# Reshaping a nanobody against a DUF222 protein

The target was a DUF222 domain-containing protein from Pseudoclavibacter, possibly a single domain of it.

Target sequence: MVHELVARRRVLDAALVEIAGELLRREGETPRSETVARKAGFRNLPAMFEQVLGVKPVEANTLVKVAEATRERMSVTGEPIPPAYAEVSRAVASGVMSVAQAAAITKGLEQTRNRVDVEDVARAEAELVASAC

Starting nanobody, numbered sequentially like the target: QVQLVESGGGLVQPGGSLRLSCVDSRSIFYTSTRNWYRQAPGKERELVAALFGDSKLKYADSVKGRFTISRDNAKNTVYLQMRDLKPEDTAVYYCNLESKLEDDDDPWGQGTQVTVSS

Predicted complex (target, then binder):
């Protein structure tokens, strides 16, 4: 019973992260005054999610930060770039990781990212994802 | 918390080159716009170059073809490569993050002086 509810919650969380990621992509390509959130009457995307989902500001911010960390990206030449945290992205999308777990991992990695090389960050991500799941 | 830090300014002759760096260790968010502004003595601060989101670039007409904005995501660093510098480019250069996710307070660095002297 509880396991089935958690699995359903994880599917809904993955869908929310995906929607938030797409909105972030669209907003990144527009001036601040013309964003989706601003046109809908909200100061920014977290404020919109706070209202629409009926959650506290910290929860809305957490969703948006995880979505930014896990969304597909694009190079200046129009070629796709993998997410900043591809292992976290796969774990959330497959329903094996919660938004809260993803947030804890990405926040920790962000705090060390400037002090280590790319391969070390990728290895740490993979280990943290494996440990959390 | 951690703030924007510009570096790479200096004195250079006309026609010379400099590369400015701006370190922001707070985030790798591509949704924000990364801007370079400049302000000459007695003048208004003006936009020089911008990187919108993942991939969209904008340059002031006065610097097109001479300046290139770029980004190293692993180091959370934005660069402004300046070539064919002219006396008119003399200014303090500021890096700025325009966030679409936070309050409207855009963080500014302290700036780096670029002087092009003939």
């Amino acid at each position: 019973m509880v396991h089935e509810l958690v699995a359903r919650r994880r599917v809904l969380d993955a869908a929310l992260v995906e929607i938030a990621g797409e909105l972030l992509r669209r907003e990144g390509e527009t001036p601040r005054s013309e964003t989706v959130a601003r046109k809908a009457g909200f100061r920014n995307l977290p404020a919109m999610f706070e209202q629409v989902l009926g959650v506290k500001p910290v929860e809305a911010n957490t969703l948006v930060k995880v979505a930014e960390a896990t969304r597909e990206r694009m190079s200046v030449t129009g070629e796709p770039i993998p997410p900043a945290y591809a292992e976290v992205s796969r774990a959330v999308a497959s329903g094996v990781m919660s938004v809260a777990q993803a947030a804890a991992i990405t926040k920790g990695l962000e705090q060390t990212r400037n002090r280590v090389d790319v391969e070390d960050v990728a290895r740490a991500e993979a280990e943290l994802v494996a440990s959390a799941c | 918390q951690v703030q924007l830090v510009e570096s790479g300014g200096g004195l250079v002759q006309p026609g010379g080159s400099l590369r400015l760096s701006c370190v922001d260790s707070r985030s790798i968010f591509y949704t924000s716009t990364r801007n370079w502004y400049r302000q000459a003595p007695g003048k208004e601060r003006e936009l020089v170059a911008a990187l919108f989101g993942d991939s969209k670039l904008k340059y002031a007409d006065s610097v097109k073809g001479r300046f290139t904005i770029s980004r190293d995501n692993a180091k959370n660093t934005v660069y402004l490569q300046m070539r064919d510098l002219k006396p008119e480019d003399t200014a303090v250069y500021y890096c700025n993050l325009e966030s679409k996710l936070e309050d409207d307070d855009d963080p500014w660095g302290q700036g780096t002086q670029v002087t092009v002297s003939s």

Every structure and outcome here reflects how a prediction model saw the interface, and none was measured in a lab.

## CDR1 and CDR2

The first candidate changed the nanobody's Phe29 to Leu and Phe52 to Leu, a pair predicted to boost binding. In CDR1, Phe29 had packed on the target's Glu68, which leucine only grazed. In CDR2, position 52 went from brushing target Gly28 to brushing both Gly28 and Glu29. Elsewhere, the binder's Asp24 gained a backbone hydrogen bond to target Asn114 and its Ala74 met target Val118, while its Ile28 left target Arg113. Smaller side chains may have let the framework settle closer. This candidate became the reference, the design to beat.

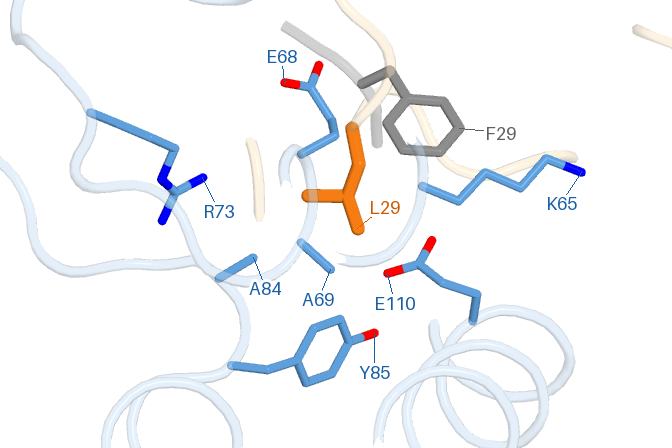
Phe29 to Leu near target Lys65, Glu68 and Ala69, with the old side chain gray, the new one orange and target residues blue. Throughout, dashed lines are the polar contacts of just the one model drawn; only those that persist from model to model count as bonds in the text.

Next came Thr31 to His, Ser55 to Gly, Lys56 to Ser and Asp103 to Glu. Predicted binding diminished sharply, and the model could not place the nanobody with confidence. In the reference, Thr31 had packed on target Leu24 and hydrogen-bonded to Glu68 through both backbone and side chain. Ser55 and Lys56 had both contacted target Glu29, while Asp103, in CDR3, paired with target Arg43. Histidine may be too bulky for threonine's spot, but any of the four swaps could have contributed.

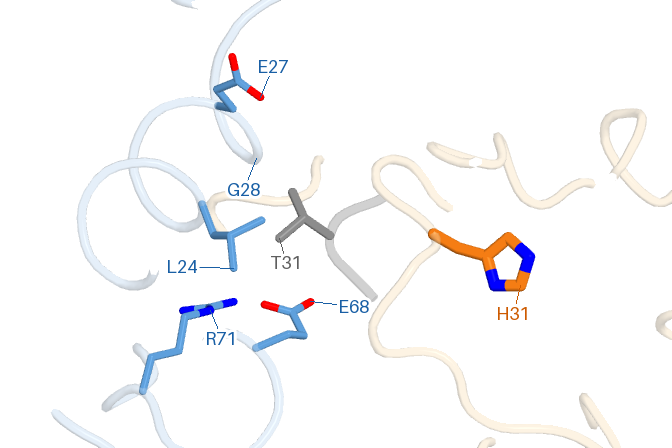
Thr31 to His, laid onto the reference pose, near target Leu24, Glu27, Glu68 and Arg71.

A candidate combining Leu29 to Pro, Leu52 to Trp, Asp54 to Gly and Ser55 to Gly was predicted to diminish binding greatly. No reliable pose emerged. The two leucines had made only glancing contacts, but Asp54 had formed a salt bridge with target Arg71 and a hydrogen bond to the backbone of Met74. Glycine can supply neither with a side chain, and two new glycines may also have loosened CDR2.

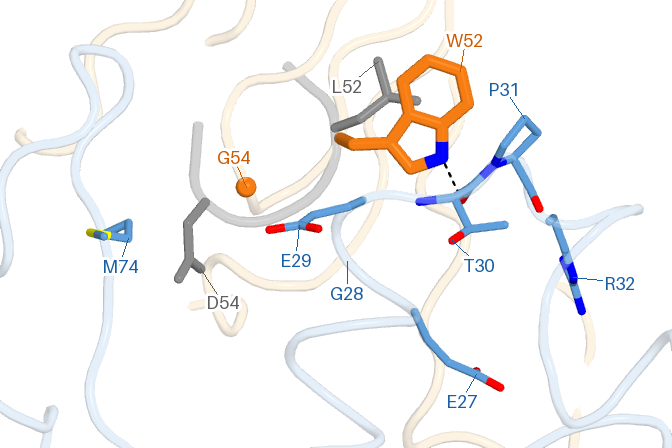
Asp54 to Gly and Leu52 to Trp, with target residues Glu27 through Arg32 and Met74.

Asp54 to Ile, on its own, was predicted to diminish binding severely and left no trustworthy pose. Isoleucine might have preserved the aspartate's packing on target Arg73 and Met74, but it has no charge to offer Arg71 and no side-chain hydrogen bond acceptor. The likely lesson was that this arginine-bearing stretch of the target needs a polar, negatively charged partner.

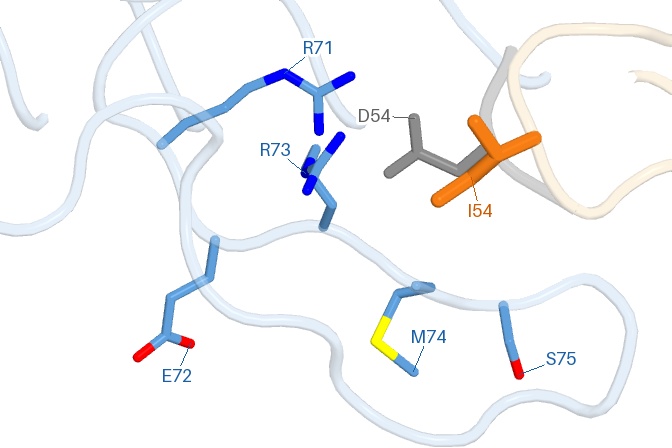
Asp54 to Ile beside target Arg71, Arg73 and Met74.

## Across the three loops

With Tyr30 to Phe, Gly53 to Ile, Glu98 to Asp and Leu101 to Gly, predicted binding diminished steeply and the pose became uncertain. Tyr30 had held target Glu68 through packing and a backbone hydrogen bond, both possible for phenylalanine, and Glu98 had only skimmed target Arg32. The other swaps looked more disruptive. Gly53 had bonded backbone to backbone with target Gly28, a close approach that a branched side chain could obstruct. Losing Leu101 removed the side chain that packed on target Val64.

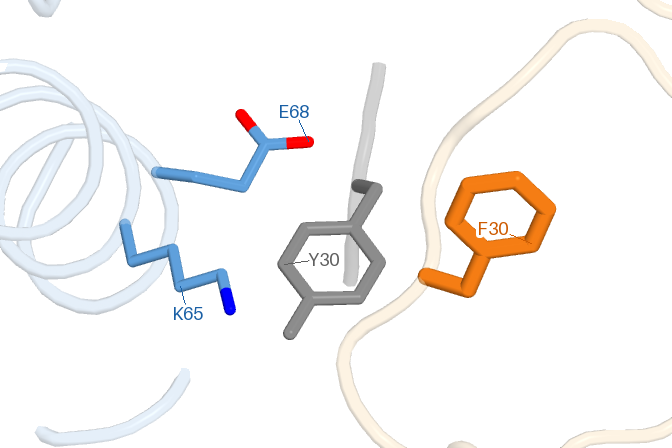
Tyr30 to Phe, overlaid on the reference pose, next to target Lys65 and Glu68.

The following candidate carried Leu29 to Phe, Asp54 to Tyr, Lys58 to Glu and Leu101 to Ser. It was predicted to diminish binding heavily, with no dependable placement. Phe29 had been tolerated in the starting design, and Lys58 had no steady target contact. Suspicion therefore fell on losing Asp54's charge beside target Arg71, and on setting a small polar serine against the hydrophobic Val64 of the target.

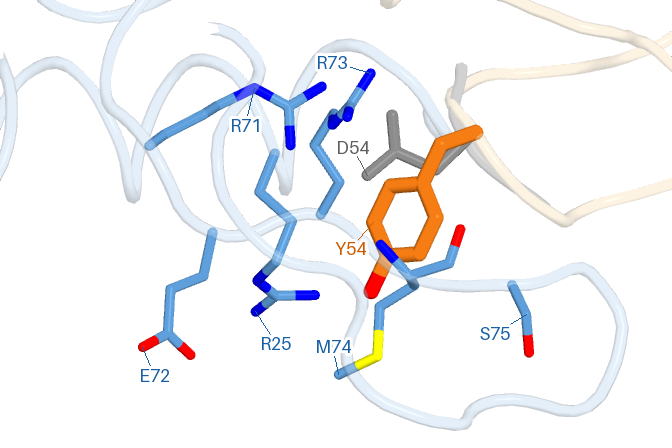
Asp54 to Tyr, superimposed on the reference pose, near target Arg71, Arg73 and Met74.

Thr31 to Leu, Leu52 to Tyr, Gly53 to Leu and Ser55 to Val together brought a large predicted drop in binding. The model found no convincing pose. Gone were the hydroxyls with which Thr31 and Ser55 had bonded to target Glu68 and Glu29, respectively. Positions 52 and 53 also grew beside target Gly28. Hydrophobic bulk seemed a poor trade on this acidic surface, though the individual effects could not be separated.

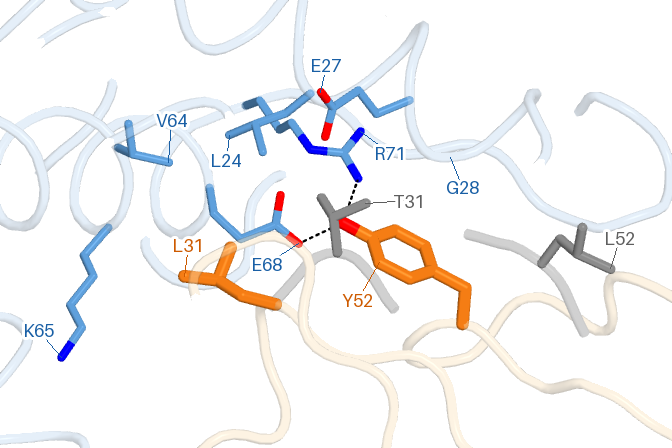
Thr31 to Leu and Leu52 to Tyr, with target Leu24, Glu27, Gly28 and Glu68.

Binding was predicted to diminish drastically with Asp54 to Val, Ser55 to Lys, Ser99 to Thr and Leu101 to Phe, and the pose was unresolved. Valine removed the salt bridge to target Arg71, which might have been enough given the isoleucine result. Lysine added positive charge nearby, and phenylalanine may have crowded target Val64. Ser99 had bonded to target Arg32 through backbone, which threonine could in principle do too.

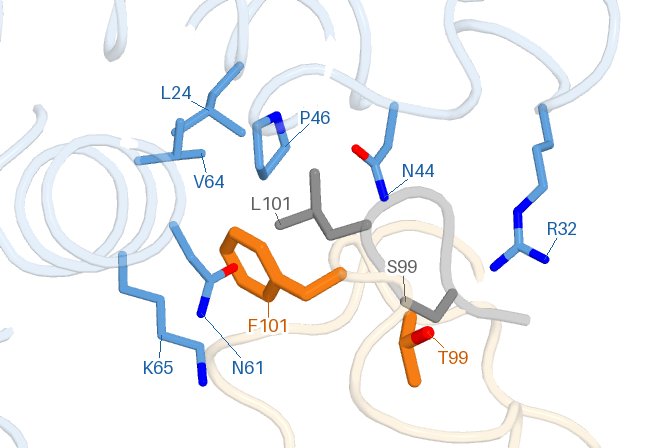
Leu101 to Phe and Ser99 to Thr, with target Arg32, Asn44 and Val64.

## CDR3 and the loops beside it

Another candidate introduced Leu29 to Ile, Tyr30 to Gly, Lys100 to Pro and Leu101 to Ile. These were predicted to diminish binding, although a pose survived. Ile29 packed on target Glu68 and Ala69, while Gly30 lost tyrosine's hold on Glu68. Lys100 had hydrogen-bonded to the backbone of target Glu27, Gly28 and Thr30, where a helix ends and a positive charge is generally welcome. Proline instead packed on target Leu24 and made a backbone bond with Leu45. Ile101 kept leucine's contacts with target Asn44 and Val64, so positions 30 and 100 were the likelier sources of the loss.

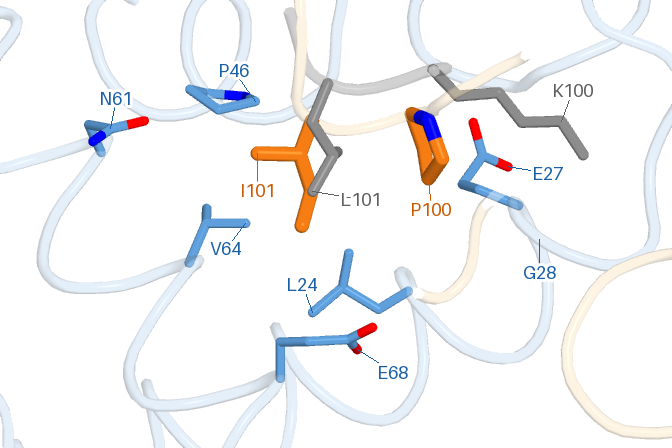
Lys100 to Pro and Leu101 to Ile near target Leu24, Glu27, Gly28 and Val64.

The single swap Ser99 to Asn was predicted to boost binding. Both residues made the same backbone hydrogen bond to target Arg32, so the local contact did not explain the gain. Farther away, the binder's Thr31 added packing on target Glu27 and a hydrogen bond to Arg71. Its Asp54 gave up target Met74 for a second salt bridge, with Arg73. Asparagine may have shifted how the loops sat, and this candidate became the reference.

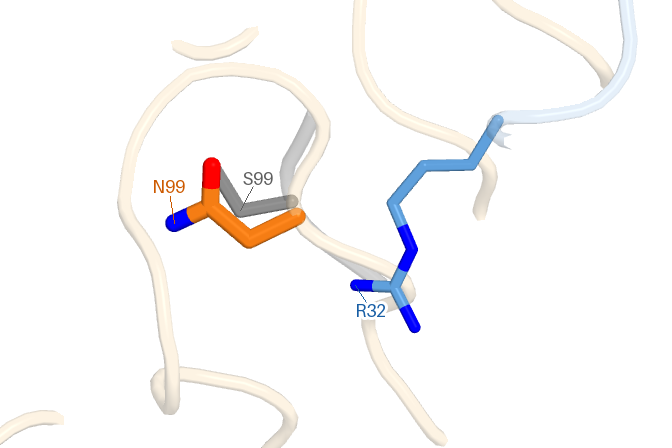
Ser99 to Asn beside target Arg32.

Pairing Gly53 to Tyr with Asp54 to Glu was predicted to diminish binding strongly, leaving no credible pose. Glutamate kept the charge that had engaged target Arg71 and Arg73, but on a longer arm. Tyrosine put a ring where glycine had met the backbone of target Gly28. Either reach or crowding could have been responsible.

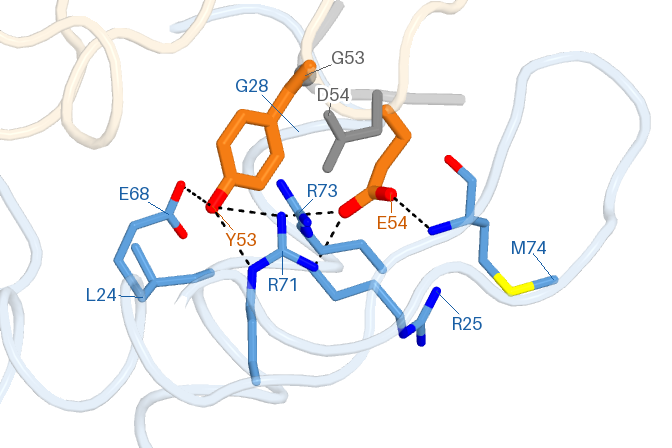
Asp54 to Glu and Gly53 to Tyr, with target Gly28, Arg71 and Arg73.

For Leu51 to Lys, Leu57 to Pro, Glu98 to Arg and Leu101 to Ile, the prediction was greatly diminished binding, without a settled pose. Leu51 had grazed target Val76 and Leu57 had packed on it, and a charge or a proline could have distorted CDR2. Glu98 had rested against target Arg32, which would probably repel another arginine. Ile101 had kept its contacts in an earlier candidate, making it a weaker suspect.

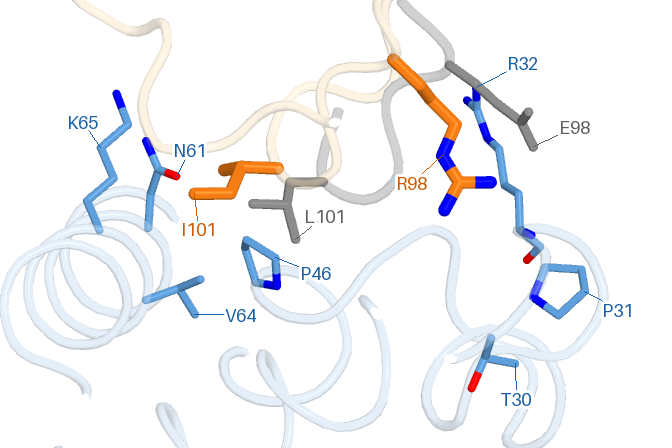
Leu101 to Ile and Glu98 to Arg, with target Arg32, Pro46 and Val64.

Leu52 to Phe with Asn99 to Asp diminished predicted binding. Leucine had by now been packing on target Thr30 and Pro31, whereas phenylalanine lay on Glu29 and Thr30. Asp99 retained the backbone bond to target Arg32 but formed no salt bridge with it. The binder's Thr31 lost its bond to target Arg71, although its Asp54 regained target Met74. This partly undid the rearrangement seen with Asn99, but neither swap could be blamed alone.

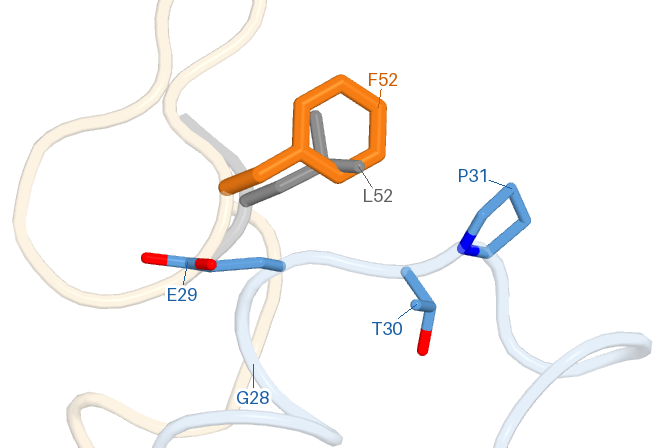
Leu52 to Phe against target Glu29, Thr30 and Pro31.

## The edges of the interface

Ile28 to Leu, in CDR1, left predicted binding essentially unchanged. Leucine kept the packing on target Ala69 and Glu110 while trading Glu68 and Tyr85 for Lys65. CDR3 picked up contacts, including a salt bridge from its Glu102 to target Lys65, without a net benefit. The site seemed to accept either aliphatic shape, and the reference kept Ile28.

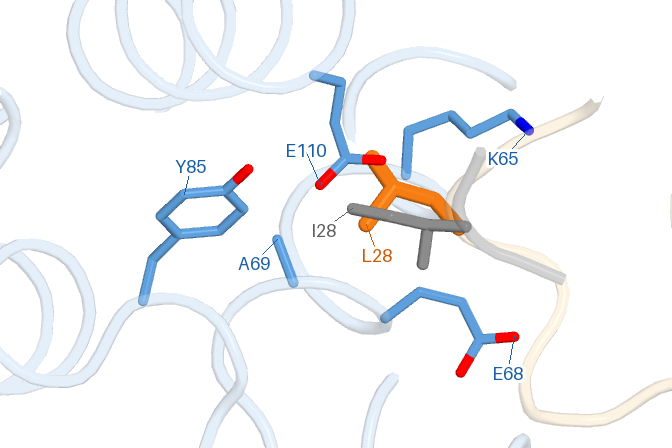
Ile28 to Leu among target Lys65, Glu68, Ala69, Tyr85 and Glu110.

Changing only Leu52 to Asp was predicted to diminish binding dramatically, and the nanobody no longer docked with confidence. Leucine had covered target Thr30 and Pro31. Aspartate offered less nonpolar surface and brought a negative charge near target Glu29, so lost packing and repulsion were both plausible causes.

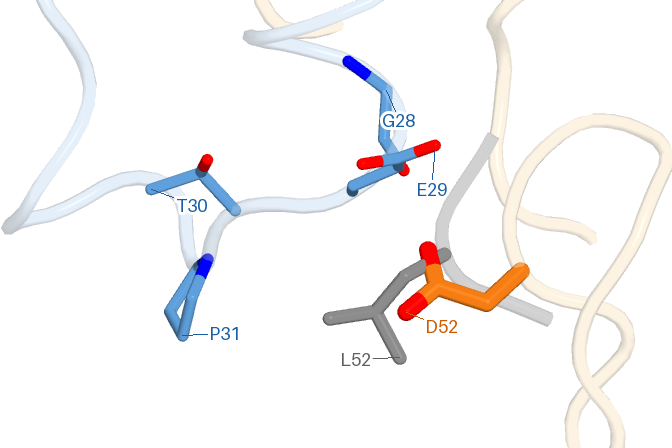
Leu52 to Asp beside target Glu29, Thr30 and Pro31.

A candidate with Arg34 to Ile, Leu57 to Ala, Glu102 to Asp and Asp105 to Tyr was predicted to boost binding. Positions 34 and 105 had no steady target contact before or after. Position 102 still only brushed target Asn44, and Ala57 lost leucine's packing on target Val76. Elsewhere, the binder's Ser55 met target Met74, and its framework Asn73 gained a backbone bond to target Arg73 and packing on Ile81. The binder's Asp54 lost its salt bridge to target Arg73. The benefit appeared indirect and could not be assigned to one swap. All four were kept.

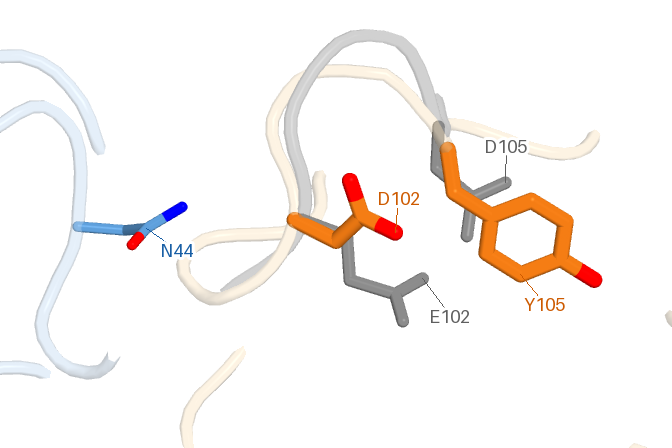
Glu102 to Asp and Asp105 to Tyr, with target Asn44.

## What this target wants

That last candidate was the best overall, with a confidently modelled interface and far better predicted binding than the start. It carried the new residues Leu29, Ile34, Leu52, Ala57, Asn99, Asp102 and Tyr105.

Final sequence: QVQLVESGGGLVQPGGSLRLSCVDSRSILYTSTINWYRQAPGKERELVAALLGDSKAKYADSVKGRFTISRDNAKNTVYLQMRDLKPEDTAVYYCNLENKLDDDYDPWGQGTQVTVSS

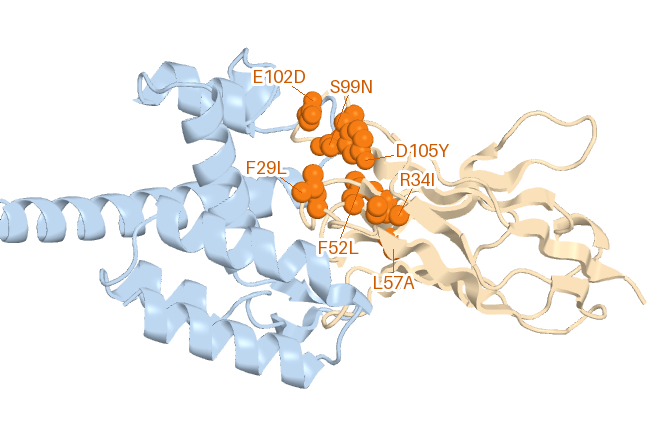
The final complex, with the target pale blue, the binder pale orange and side chains that differ from the start as orange spheres.

The predictions favored a CDR2 with leucine at 52 on target Thr30 and Pro31, glycine at 53 against target Gly28, and aspartate at 54 paired with target Arg71. Single swaps supported positions 52 and 54, whereas Gly53 was only ever replaced alongside other residues.

In CDR1, the favored design kept Tyr30's ring and Thr31's small hydroxyl side chain at target Glu68, while position 28 accepted isoleucine or leucine. In CDR3, asparagine outdid serine at 99. Lys100 bonded to the target's backbone, Leu101 covered target Leu24 and Val64, and Asp103 and Asp106 paired with target Arg38 and Arg32, respectively. The framework added hydrogen bonds around target Asn114. These other CDR3 and framework roles rested on modelled contacts rather than isolated swaps.

The predictions argued most clearly against a hydrophobic residue at 54 or a negative charge at 52. More tentatively, they disfavored bulk at 31 and 53, loss of the side chains at 30, 100 and 101, and a positive charge facing target Arg32.